# Which mutations shape a minibinder's interface with a RelE/ParE toxin?

The target is a type II toxin-antitoxin system RelE/ParE family toxin from Verrucomicrobiota: MDKVSRYRPVFADSAVAFFVSLSRRRQIRLLDRARELAADPFLVPDLTSTDADGRIISHLLTDGFVFDYWVDHAARVLAITDITDAD

The starting design is a 91-residue minibinder: EEKFFVEISDEDDPWLALYAMALVQAIFLLKNGDEEKYKKLLSYINKNGSKRIQKKFSEIFDFLKDVIKTDPTISEEELQKIVKEFLKKRR

The two are predicted to dock like this:
């Protein structure tokens, strides 16, 4: 209810590079999906993995994008480490 | 790999922030001698940027030139922080 924009979505450099490679229509959709993801940081991802630092990396397929991200609940950050084209 | 994070929720203009960071990345690709990746990324920035974004490119590019001229050894991370502050002050 009062948690709509509580987590801060942040993009790593690979996600930024992917973003600018898209058409404007897909850029709009990517931003919308990223905001929706940050608004629901407890969403169950399609799968998870563990990186070399022991961090749980979530992988979510939505709207033709695969978002790779991890959530820092203490800092209220949703860190999008990579985005790839599911197509 | 995950050193340079751009926060989109707190920006009045997240599109401008994302493109500004892409431009910083392109500049450092060129400085590091990766001309192929530089040309590819710069072409995306020029092709996919809206007219509003393209209007701001000159302002951002001039700022980046001045910062790099003042400190030619500046790191990518440091330049990203400076550009982020520059964008905040242009509200």
């Amino acid at each position: 209810m009062d948690k709509v924009s509580r987590y801060r979505p942040v993009f790593a450099d690979s996600a930024v590079a992917f973003f600018v490679s898209l058409s404007r229509r897909r850029q709009i959709r990517l931003l919308d999906r990223a905001r929706e993801l940050a608004a629901d940081p407890f969403l169950v991802p399609d799968l998870t993995s563990t990186d070399a630092d022991g961090r749980i990396i979530s992988h979510l397929l939505t709207d033709g994008f695969v978002f790779d991200y991890w959530v820092d609940h203490a800092a209220r950050v949703l860190a999008i480490t990579d985005i790839t084209d599911a197509d | 790999e995950e050193k340079f994070f751009v926060e989109i929720s707190d920006e009045d203009d997240p599109w401008l922030a994302l493109y500004a960071m892409a431009l910083v990345q392109a500049i450092f690709l060129l400085k590091n001698g990766d001309e192929e990746k530089y040309k590819k990324l710069l072409s995306y920035i020029n092709k996919n940027g809206s007219k509003r974004i393209q209007k701001k490119f000159s302002e951002i590019f001039d700022f980046l030139k001045d910062v790099i001229k003042t400190d030619p050894t500046i790191s990518e991370e440091e330049l990203q922080k400076i550009v982020k502050e520059f964008l905040k002050k242009r509200r």

The site combines target strands, including R8 to F11, with a helical surface bearing A17, F19, V20 and L31. The binder meets it with an N-terminal loop and its first two helices. All structures and changes in binding here come from computation, with nothing measured. Each round mutates the working design, the best so far, and is compared with it.

## 1. What does F4Y do?

The binder's loop residue F4 rests against target D13, and their backbones share a hydrogen bond. Predicted binding is essentially unchanged, so F4 stays. Tyrosine keeps both contacts, and its hydroxyl finds no new partner.

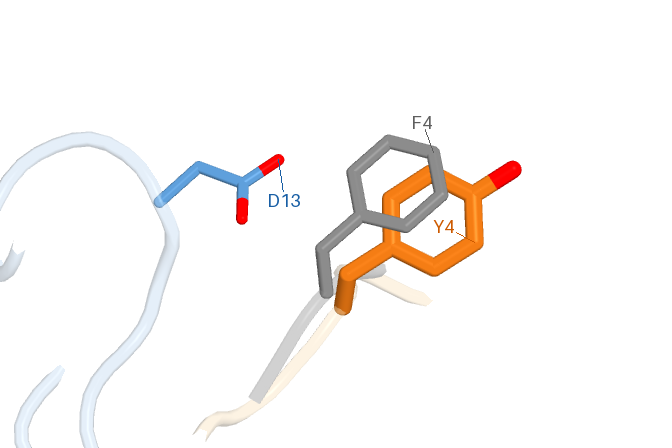
F4Y beside target D13, with the old side chain gray, the new one orange and target residues blue. The close-ups each come from a single predicted structure, whose polar contacts are dashed; some don't hold up in repeat predictions, and the text doesn't count them.

## 2. How does L41G fare?

L41, in the binder's second helix, covers target A17. The mutation is expected to reduce affinity and is dropped. Glycine makes no lasting target contact, probably leaving A17 uncovered, and it may also loosen the helix.

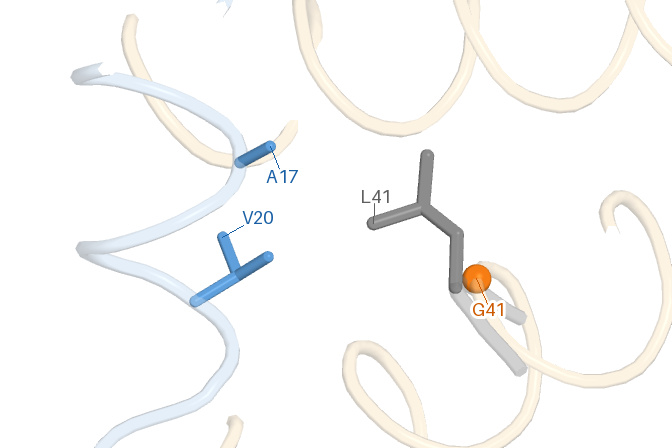
L41G with target A17 and V20.

## 3. What comes of F5Y?

The binder's loop residue F5 lies across target V10, F11, A12 and A79. The modelled interface improves, and F5Y enters the working design. Tyrosine preserves this aromatic packing while adding a hydroxyl, but no new contact at this stage explains the gain.

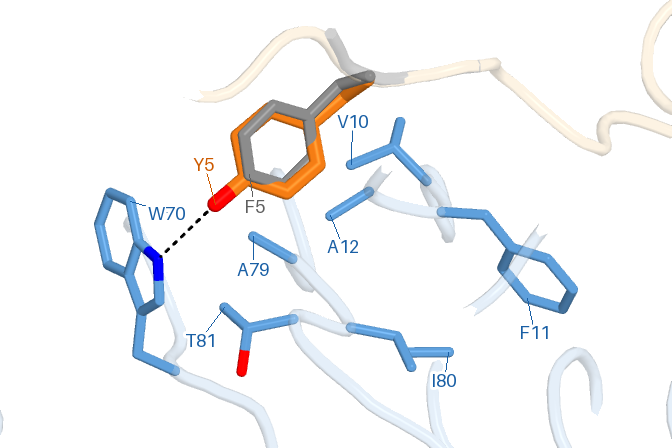
F5Y among target V10, F11, A12, W70 and A79.

## 4. And E11L?

E11 sits in the binder's loop without steadily touching the target. Leucine is predicted to weaken binding, so glutamate remains. The new residue makes no steady contact either, leaving the result unexplained, though an exposed loop may prefer a charged group to a greasy one.

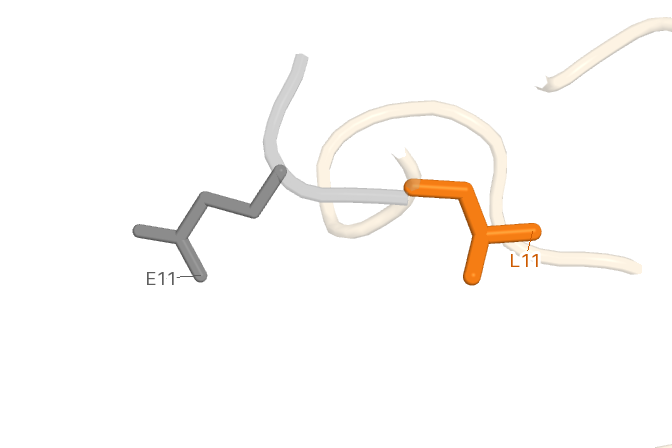
E11L, with no target residue close enough to be drawn.

## 5. What happens with Y19V?

Y19, in the binder's first helix, presses on target F19 and V20 and hydrogen-bonds to Q27. The variant is predicted to bind far more weakly and is discarded. It has no reliably modelled position on the target. Valine lacks both ring and hydroxyl and suits helices poorly, so it probably removes a central anchor.

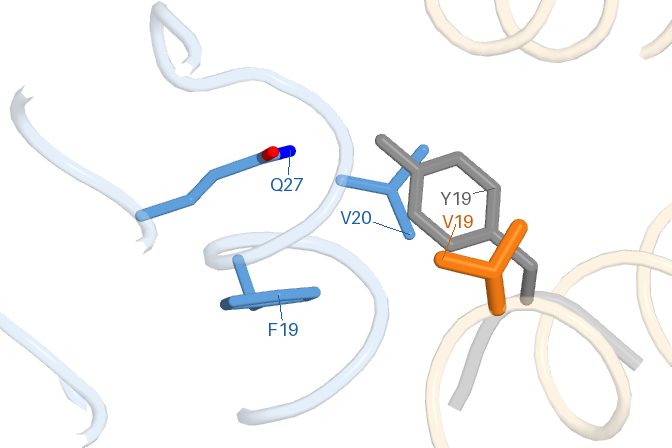
Y19V with target F19, V20 and Q27.

## 6. Where does W15Y lead?

Also in the first helix, binder W15 spans target F19, R24, Q27, I28 and L31. The mutation is predicted to diminish binding, and tryptophan stays. Tyrosine reaches F19, R24 and L31 but loses Q27 and I28, suggesting that one ring fills this largely hydrophobic patch less well than two.

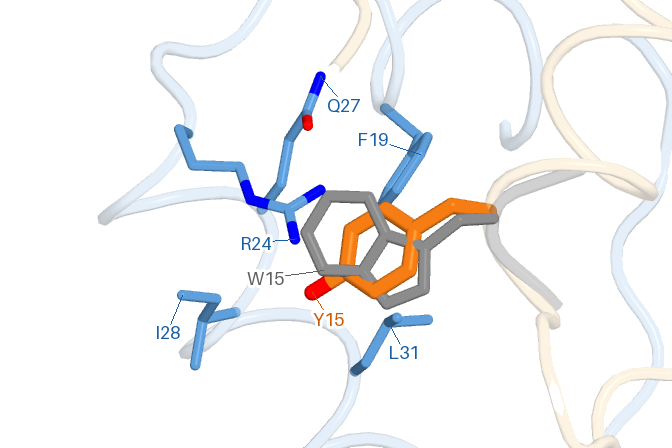
W15Y with target F19, R24, Q27, I28 and L31.

## 7. What is the effect of E7D?

The binder's loop residue E7 touches target R8 and V10, forming a salt bridge with R8. Aspartate is expected to enhance affinity and joins the working design. The contacts are the same, so they do not explain the gain; perhaps the shorter acid gives up less freedom when it pairs with arginine.

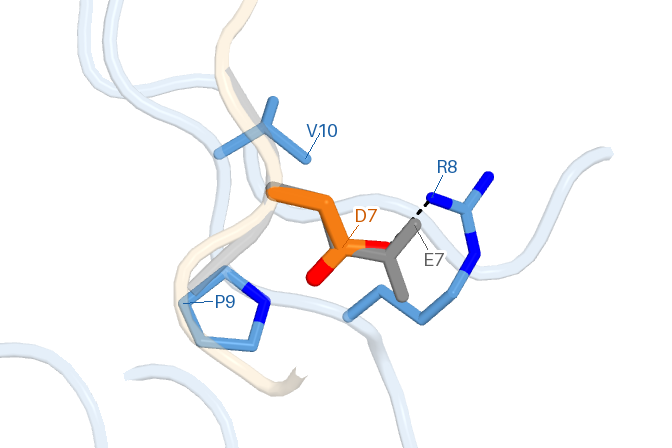
E7D with target R8, P9 and V10.

## 8. How does the interface respond to V6Y?

Binder V6 pairs its backbone with that of target F11 and nestles against V16. The modelled interface deteriorates sharply, and the mutation is rejected. Tyrosine keeps the F11 bond but loses V16, while binder I8 loses its backbone bond to target P9 and its packing on P9 and L31. Despite new contacts elsewhere, the bulky ring seems to displace the loop.

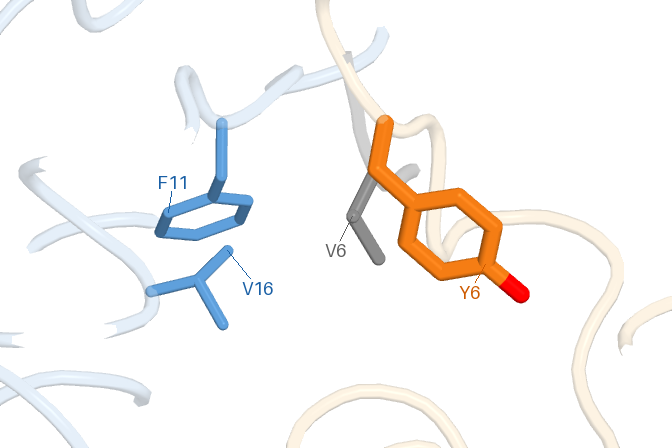
V6Y with target F11 and V16.

## 9. What follows from Y44P?

Y44, in the binder's second helix, leans on target V20 and S21. Proline is predicted to weaken binding and is not kept. It touches only S21, with binder I45 now meeting V20, and binder I8 loses a backbone hydrogen bond to target R35. Lacking an amide hydrogen, proline may distort the helix.

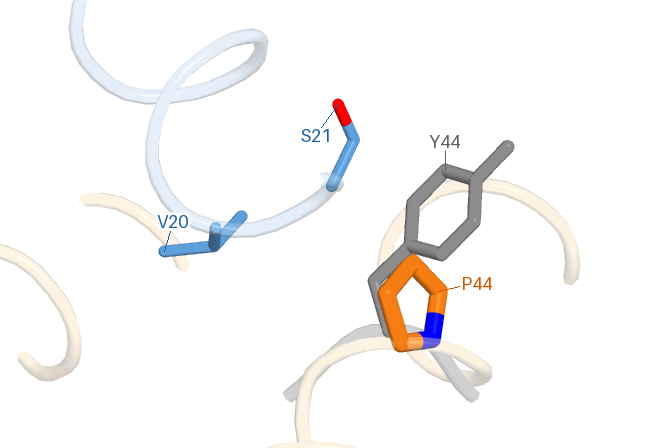
Y44P with target V20 and S21.

## 10. What do Y44D/G49A do together?

Binder Y44 contacts target V20 and S21, while G49, in a binder loop, has no steady partner. The pair is predicted to boost binding, and both mutations are carried forward. D44 still touches V20 and S21, and A49 grazes target R24. Binder I45 now meets V20, and binder S50 takes over R24 from W15. This region may sit more snugly, but neither mutation can be credited alone.

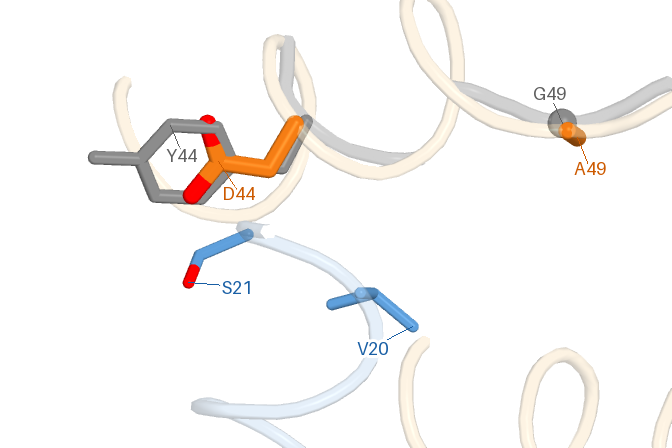
Y44D/G49A with target V20 and S21.

## 11. How about F4I/W15Y?

Binder F4 now only brushes target F11, A12 and D13, while W15 covers F19, Q27, I28 and L31. This variant is predicted to bind more weakly, so neither mutation is adopted. Both new residues keep those partners, but binder I8 loses its hold on target P9 and R35. Round 6 makes W15Y a plausible cause, though F4I may contribute.

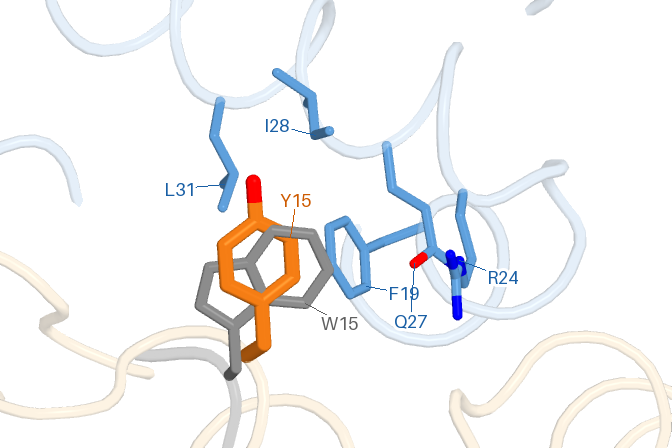
W15Y with target F19, R24, Q27, I28 and L31.

## 12. What does V6Y do in the current working design?

Here binder V6's only steady contact is its backbone bond to target F11. Tyrosine is expected to reduce affinity greatly, and valine stays. That bond survives, but binder I8 loses its backbone bonds to target P9 and R35 and its contact with L31. New bonds from binder E2 to target R55 and binder K3 to target T81 apparently cannot make up for this.

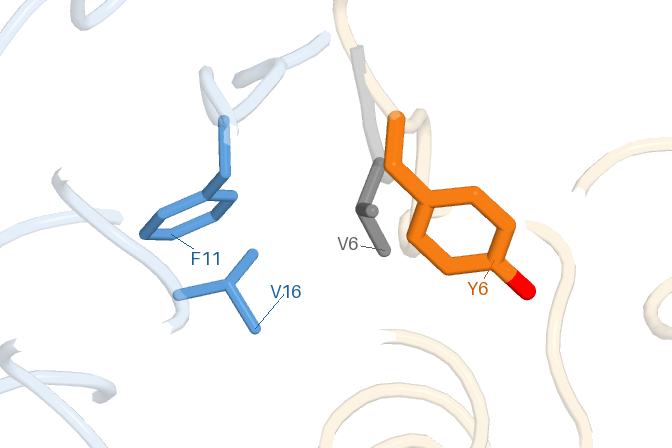
V6Y beside target F11 and V16.

## 13. How does W15Y fare in this setting?

Binder W15 still lies against target F19, Q27, I28 and L31. The modelled interface deteriorates, so the working design stands. Tyrosine trades Q27 and I28 for R24, binder I8 slips off target L31, and binder I8 and D10 lose contacts with target R35. Tryptophan's bulk may help seat the neighbouring loop.

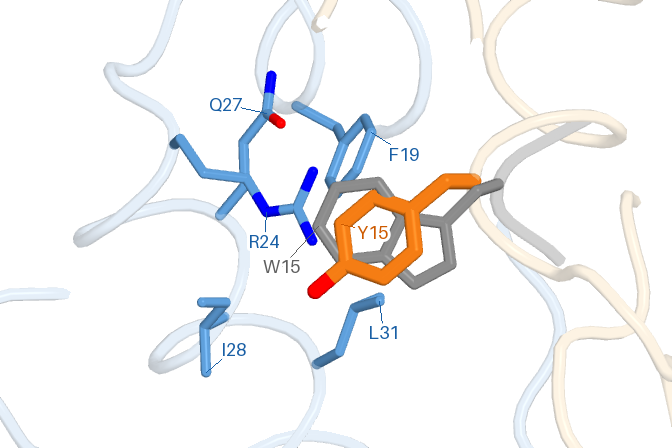
W15Y amid target F19, R24, Q27, I28 and L31.

## 14. What comes of K3Q?

K3, near the binder's N-terminus, has no lasting target contact. Predicted affinity holds about level, and lysine remains. Glutamine touches target A12, but this peripheral contact seems to add little.

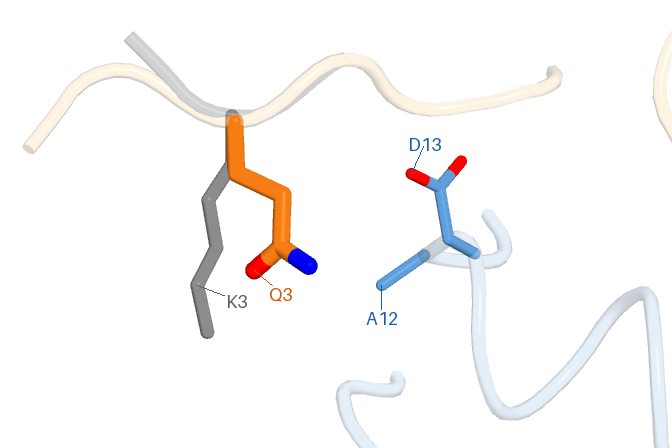
K3Q with target A12 and D13.

## 15. What happens with S9E?

The binder's loop residue S9 lightly touches target R8, P9 and R35. Glutamate is predicted to diminish binding and is set aside. It rests on P9 and R35 and forms a salt bridge with R35, but binder I8 and D10 lose contacts with that arginine, and binder Y5 loses a hydrogen bond to target W70. The new charge pair probably displaces more useful interactions.

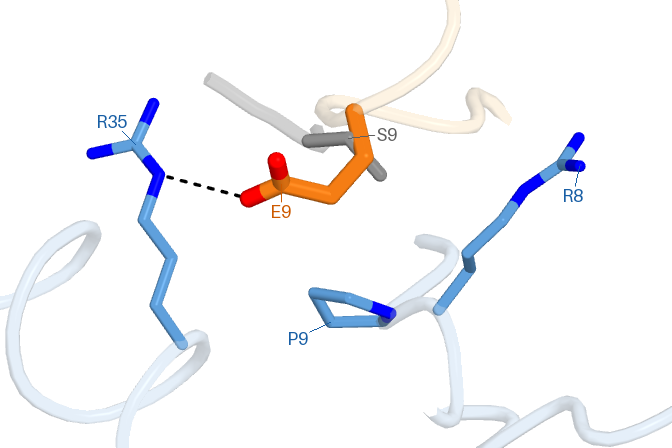
S9E with target R8, P9 and R35.

## 16. What is the effect of I45V?

I45, in the binder's second helix, sits against target V20. Binding is predicted to stay much the same, so isoleucine is retained. Valine still reaches V20, suggesting that either branched hydrophobic side chain serves.

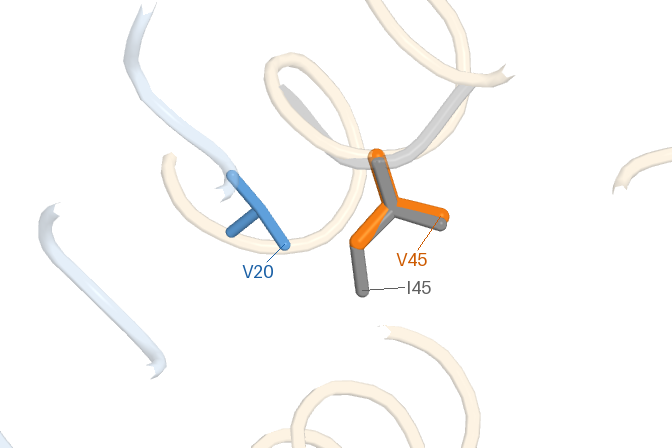
I45V with target V20.

## 17. Where do V6Y/S9E lead together?

Binder V6 shares a backbone bond with target F11, and S9 skims target R8, P9 and R35. The combination is predicted to weaken binding severely and is discarded. Y6 keeps the F11 bond and E9 pairs with R35, but binder I8 loses target L31, and both I8 and D10 lose contacts with R35. V6Y alone gives a similarly large predicted loss, so it is probably the main cause.

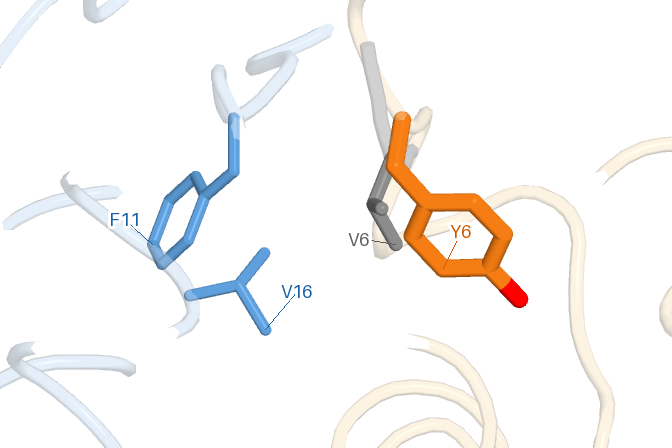
V6Y with target F11 and V16.

## 18. How does the interface respond to L41V?

Binder L41 reaches from the second helix to target A17. Valine is expected to reduce affinity, and leucine stays. V41 has no steady target contact, and binder I45 loses target V20. Like glycine, valine appears too short to bridge the gap.

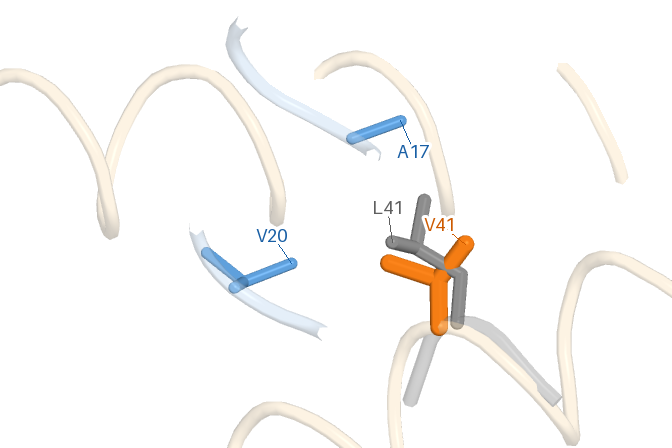
L41V beside target A17 and V20.

## Which design comes out best?

The working design from round 10 carries F5Y/E7D/Y44D/G49A. It has a confidently modelled interface and is predicted to bind far more tightly than the starting design.

Its sequence is: EEKFYVDISDEDDPWLALYAMALVQAIFLLKNGDEEKYKKLLSDINKNASKRIQKKFSEIFDFLKDVIKTDPTISEEELQKIVKEFLKKRR

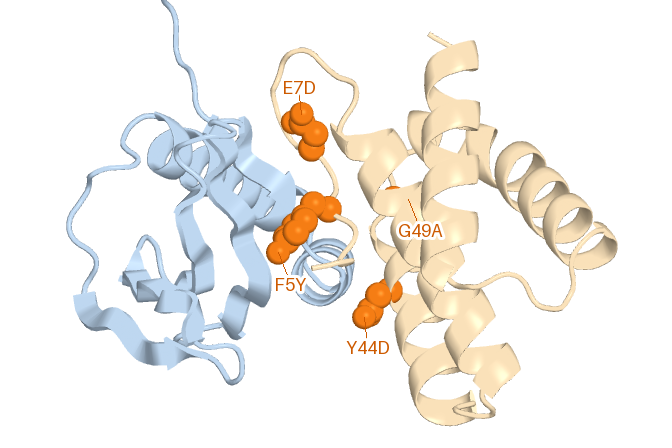
The whole final complex, with the target pale blue, the binder pale orange and side chains that differ from the start as orange spheres.

## What does this target want from a binder?

The predictions favor a binder loop whose backbone pairs with target F11 and P9 through V6 and I8. Along that loop, they favor tyrosine at 5, lying over target V10 and A79 and hydrogen-bonding to W70, a compact valine at 6, and aspartate at 7 facing target R8. Binder I8 and D10 engage target R35, with a small serine between them.

On the target's helical surface, they favor large aromatics: binder W15 against F19, I28 and L31, and binder Y19 against F19, V20 and Q27. Position 41 needs leucine's reach to cover target A17, while 45 accepts isoleucine or valine. D44 and A49 are favored as a pair, and positions 3 and 4 tolerate Q and Y, respectively.

The predictions argue against a bulky ring at binder position 6, smaller side chains at 15, 19 or 41, proline at 44, leucine at 11, and glutamate at 9, whose salt bridge comes at the expense of existing contacts.